# Designing a nanobody against a Moraxella DUF2147 protein

The target is a DUF2147 domain-containing protein from Moraxella.

Target sequence: MLKKVIAFLGCAWMLGASANARASETLVGTWQCTGHYAMIGTSSTFEVVDFITYELDGDYVSISRLRWQDLDVPSFVYLVKLQGKWQMSKDLLTQRHHFDELQVWGLNYLTDSPLNEAQLETLKDSIRRAFGISEQFPRVVVWQTADQFIINLHESENQYFKQNPPINQKVGDVICERLHHFESHNNS

Starting nanobody, numbered sequentially along the chain: QVQLVESGGGLVQAGDSLRLSCAASGRTDAILVLGWFRQAPGKERERVASISYNSGRTDYADSVKGRFTISRDNAKRTLYLQMNTLKPEDTAVYYCAAFLSFEDKYWGQGTQVTVSS

The structures here are modeled, and every binding effect is a prediction rather than a measurement.

## Mutant 1

Q: F102Y would impair recognition of the target. True?

A: Not true; predicted recognition stays about steady. In CDR3, F102 lies against target F46, L66, W68, S126, I127 and A130. Tyrosine keeps F46 and W68 and hydrogen-bonds to the S126 backbone, perhaps offsetting the lost packing. F102 stays.

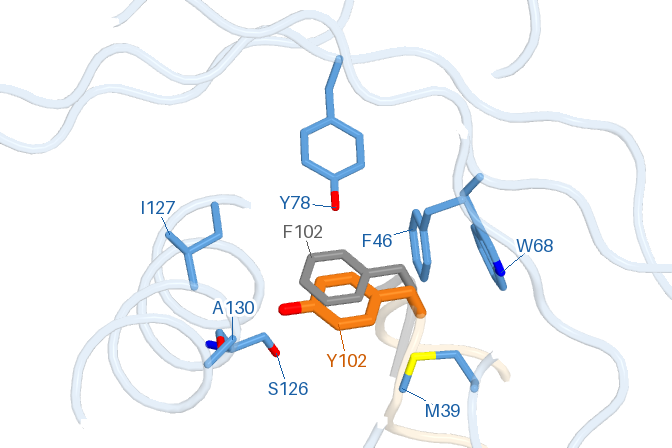
F102Y near target F46, W68 and S126, with the old side chain gray, the new one orange and target residues blue. Dashes in these pictures mark polar contacts in a single prediction; the text counts only contacts that most of the models share.

## Mutant 2

Q: Does S52D+L100R leave affinity intact?

A: No, predicted affinity drops. Beforehand, S52 in CDR2 grazes target Y109, and L100 in CDR3 rests on target T122. The mutant cannot be placed reliably, so neither new charge can be singled out. Both are discarded.

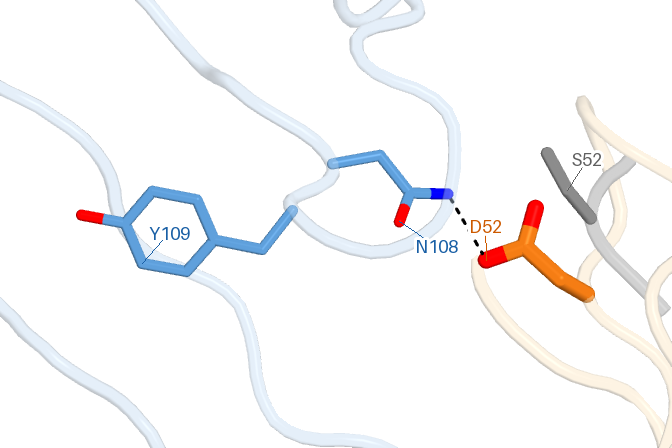
S52D near target N108 and Y109.

## Mutant 3

Q: How does D104E+K105R fare against the best design so far?

A: It is predicted to fare better. In CDR3, E104 keeps the salt bridge to target R129 but loses the hydrogen bond to S126. R105 preserves lysine's bonds to target S44 and D70 while packing against T42 instead of W68. Longer side chains may reach their charged partners more comfortably, though neither replacement is tested alone. Both carry forward.

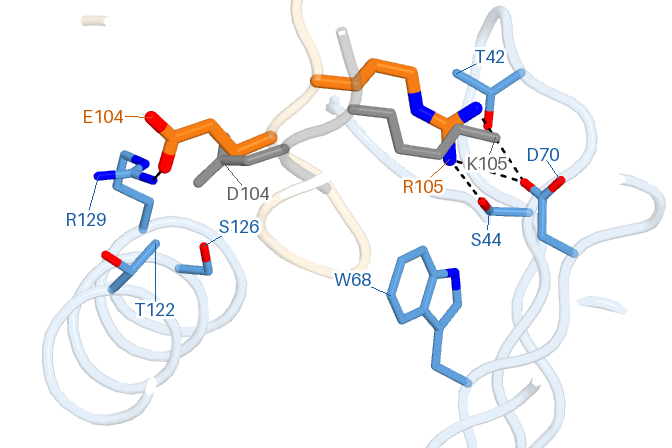
D104E+K105R near target T42, S44, D70 and R129.

## Mutant 4

Q: Could L32T give the binder a tighter hold?

A: No, the modeled hold is looser. L32 in CDR1 touches target F76 and Q119, whereas threonine reaches only Q119. Losing hydrophobic contact with the aromatic ring probably outweighs the new packing of binder S101 and F102 against target L123. L32 stays.

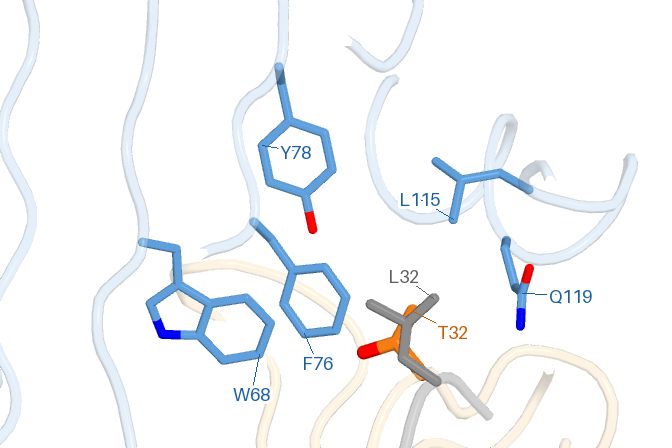
L32T near target F76 and Q119.

## Mutant 5

Q: Does S101N improve recognition of the target?

A: No, predicted recognition worsens. This CDR3 position keeps its hydrogen bond to target S126 and adds contact with T122. However, binder F102 loses target I127 and A130, and binder E103 stops packing against S126. The larger side chain may displace its neighbors, and S101 stays.

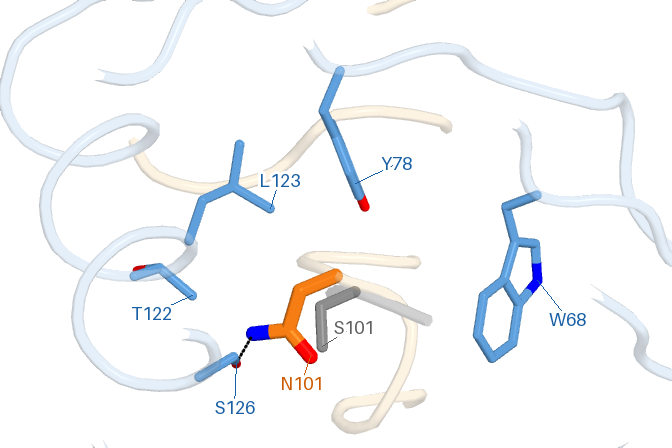
S101N near target T122 and S126.

## Mutant 6

Q: A30S would impair recognition. True?

A: Not true; computed recognition is about the same. In CDR1, A30 sits against target A118. Serine instead hydrogen-bonds to that residue's backbone and to target T122, which it also packs against. These bonds may only repay the cost of shedding water. A30 stays.

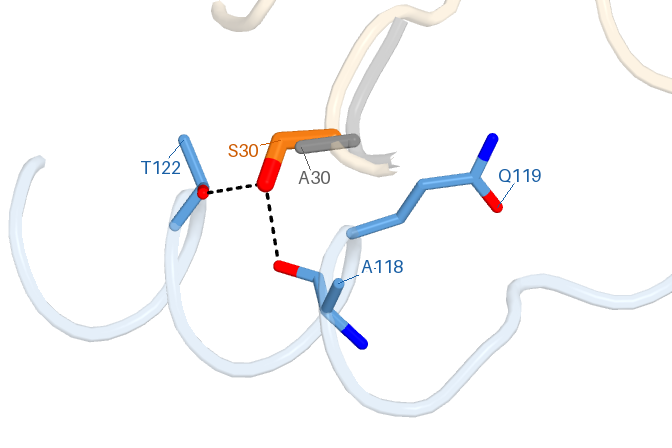
A30S near target A118 and T122.

## Mutant 7

Q: Does L100D+F102V leave affinity intact?

A: No, predicted affinity falls sharply. In CDR3, L100 covers target T122, while F102 meets target W68, S126, I127 and A130. The mutant has no dependable pose and is dropped. Adding a charge and removing a ring could each spoil that packing, but their effects cannot be separated.

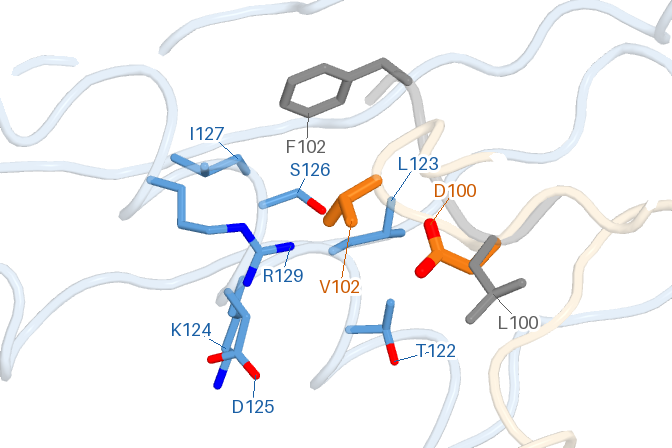
L100D+F102V laid onto the earlier design's pose, near target T122, S126 and I127.

## Mutant 8

Q: How does Y53L compare with the best design so far?

A: It is predicted to fare about equally. Y53 in CDR2 only brushes target Q119, and leucine finds no consistent partner, suggesting that the ring contributes little. Y53 stays.

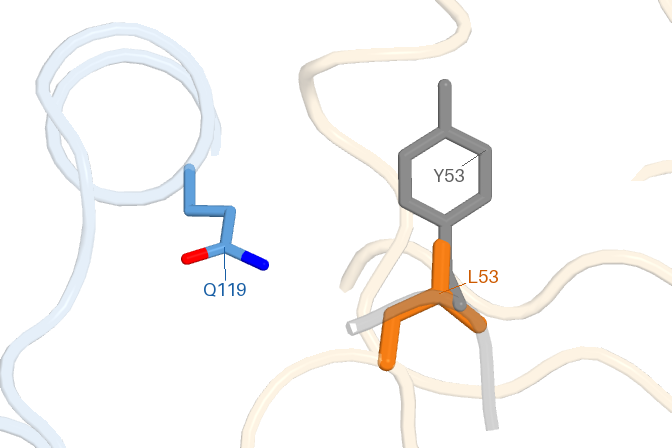
Y53L near target Q119.

## Mutant 9

Q: Could N54H tighten the binder's hold?

A: No, the predicted hold is much looser. N54 in CDR2 touches target S113 and hydrogen-bonds to Q119 and the P114 backbone. Histidine bonds to N116 and Q119 but loses S113 and P114. The compact amide seems to fit this target loop better, and N54 stays.

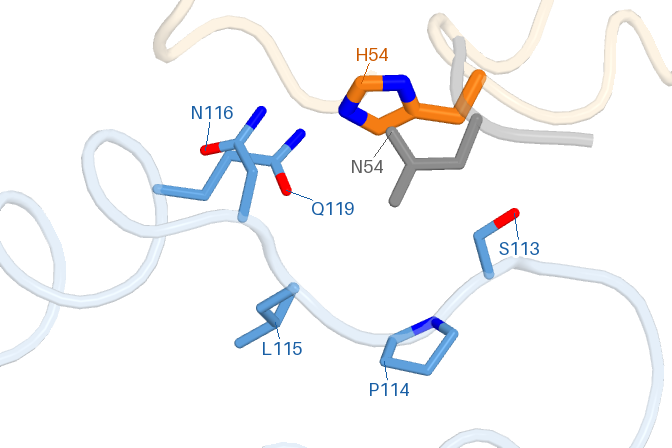
N54H near target S113, P114, N116 and Q119.

## Mutant 10

Q: Does E103L improve recognition?

A: Yes, predicted recognition improves. E103 in CDR3 forms a salt bridge with target R129 and a hydrogen bond with S126. Leucine gives up both, keeps the packing against S126 and I167, and adds packing against M39 and R129. This partly greasy patch apparently prefers a nonpolar partner.

Elsewhere, binder F102 gains target F46, binder R47 bonds to the target's D72 backbone, and binder R105 shifts its hydrogen bond from target S44 to S43. E103L carries forward.

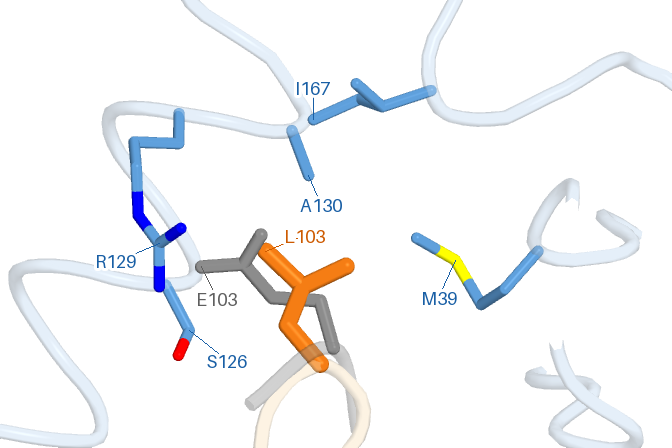
E103L near target M39, S126, R129 and I167.

## Mutant 11

Q: F102Y would impair recognition in the current background. True?

A: True, predicted recognition is greatly impaired. F102 now contacts target M39, F46, L66, W68, S126, I127 and A130, and its backbone bonds to S44. Tyrosine keeps only F46, L66 and W68, adding Y78, while binder L103 loses target M39 and R129. This replacement is roughly neutral in the starting design, so the remodeled CDR3 may leave less room for a hydroxyl. F102 stays.

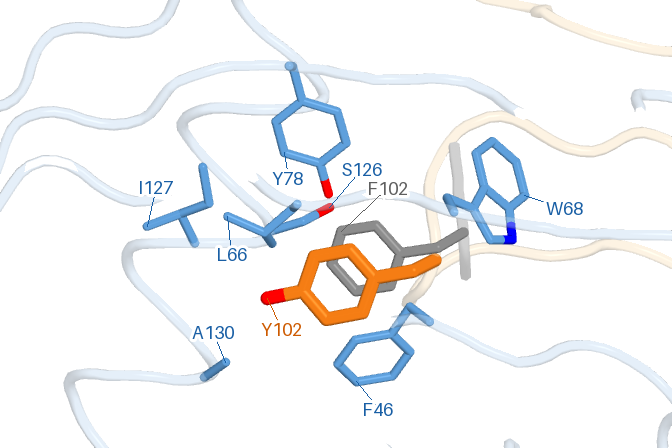
F102Y near target F46, L66, W68 and Y78.

## Mutant 12

Q: Does F102L leave affinity intact?

A: No, computed affinity drops steeply. Leucine reaches target strand residues F46, L66, W68 and Y78, but loses M39, the S44 bond and the helix at S126, I127 and A130. Hydrophobicity alone seems insufficient without the ring's reach. F102 stays.

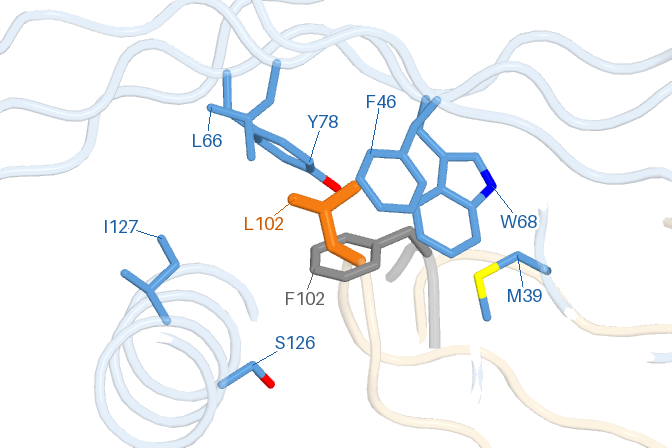
F102L near target F46, L66, W68 and Y78.

## Mutant 13

Q: How does F102K fare against the best design so far?

A: It is predicted to fare far worse. Of phenylalanine's target partners, lysine retains only W68. A flexible, charged side chain is probably a poor match for this largely hydrophobic pocket. F102 stays.

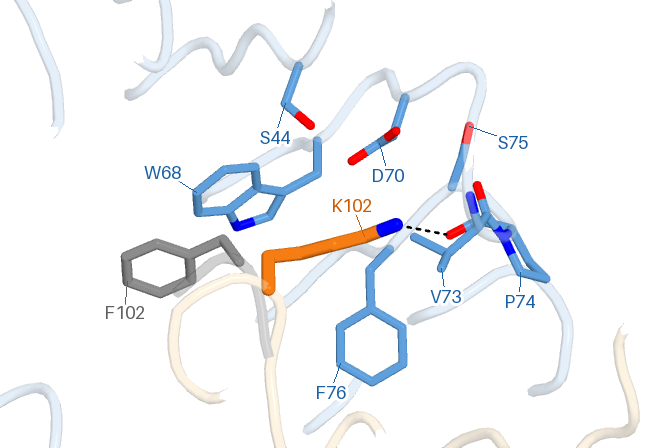
F102K near target W68, D70 and V73.

## Mutant 14

Q: Could A30Y+R105I give a tighter hold?

A: No, the expected hold is far looser, and the modeled pose is uncertain. Beforehand, A30 touches target A118, and R105 engages target T42, S43 and D70. Isoleucine cannot form the D70 salt bridge, and tyrosine may crowd the helix at A118, so either could be responsible. Neither is kept.

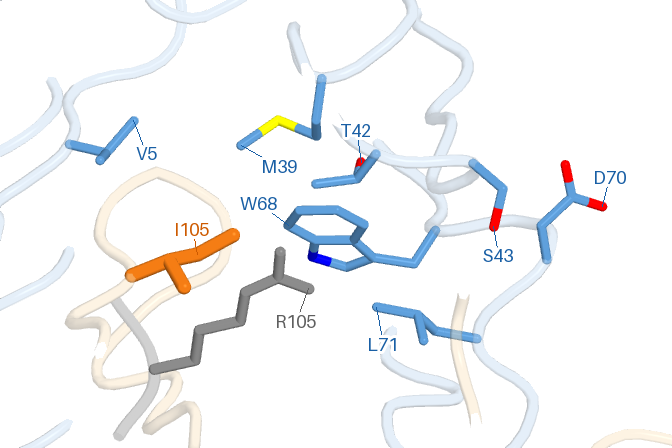
R105I near target T42, S43 and D70.

## Mutant 15

Q: Does I31T improve recognition?

A: No, predicted recognition worsens greatly. This CDR1 position keeps its backbone hydrogen bond to target Q119, so its own contacts do not explain the result. Other contacts shift, with binder F102 losing target F46 and binder F99 losing target D70. Isoleucine may support the loop's shape, and it stays.

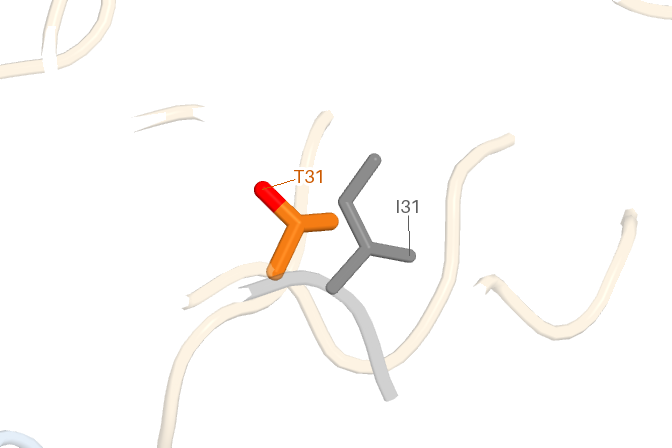
I31T, with no target residue close enough to draw.

## Mutant 16

Q: S52N+S101T would impair recognition. True?

A: True, predicted recognition is severely impaired. Binder position 52 remains peripheral, skimming target N108 as well as L110. T101 keeps serine's hydrogen bond to target S126 and adds packing against T122, L123 and S126. These contacts do not explain the loss or show which replacement causes it. Neither is kept.

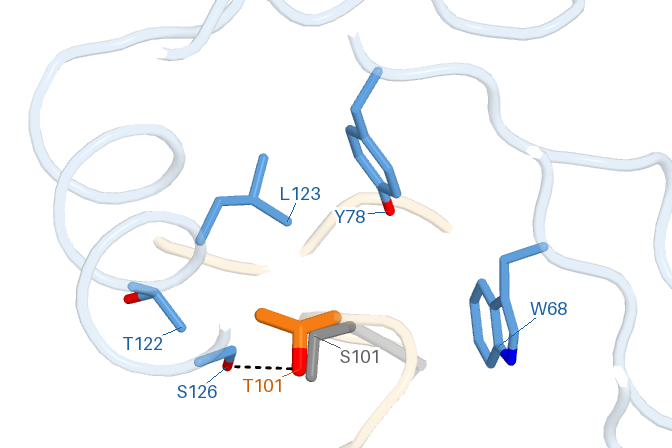
S101T near target T122, L123 and S126.

## The best design overall

The best design carries E103L+D104E+K105R. It is predicted to bind far better than the starting nanobody, with moderate confidence in the modeled interface.

Final sequence: QVQLVESGGGLVQAGDSLRLSCAASGRTDAILVLGWFRQAPGKERERVASISYNSGRTDYADSVKGRFTISRDNAKRTLYLQMNTLKPEDTAVYYCAAFLSFLERYWGQGTQVTVSS

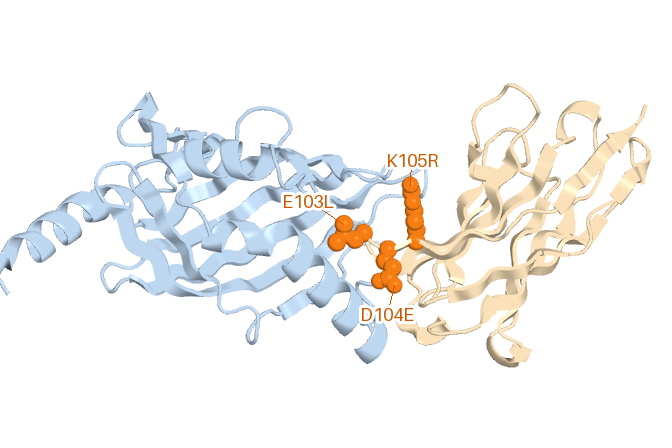
The final complex, with the target pale blue, the binder pale orange and side chains that differ from the start as orange spheres.

## What this target wants

The predictions favor a hydrophobic center in CDR3: phenylalanine at 102, spanning the target's strands and helix, and leucine at 103, against target M39 and I167. Beside them, they favor a small serine at 101 bonding to target S126, and a positive residue at 105 facing target D70. E104 and R105 earn credit only as a pair, and E104 shows no steady target contact in the final model.

Outside CDR3, the models prefer asparagine at 54 for target P114 and Q119, and hydrophobic I31 and L32 over threonine. Serine at 30 and leucine at 53 are tolerated without gain.

The predictions argue against replacing F102, enlarging S101 or putting histidine at 54. Charges at 100 and isoleucine at 105 also look risky, though that evidence comes only from paired replacements.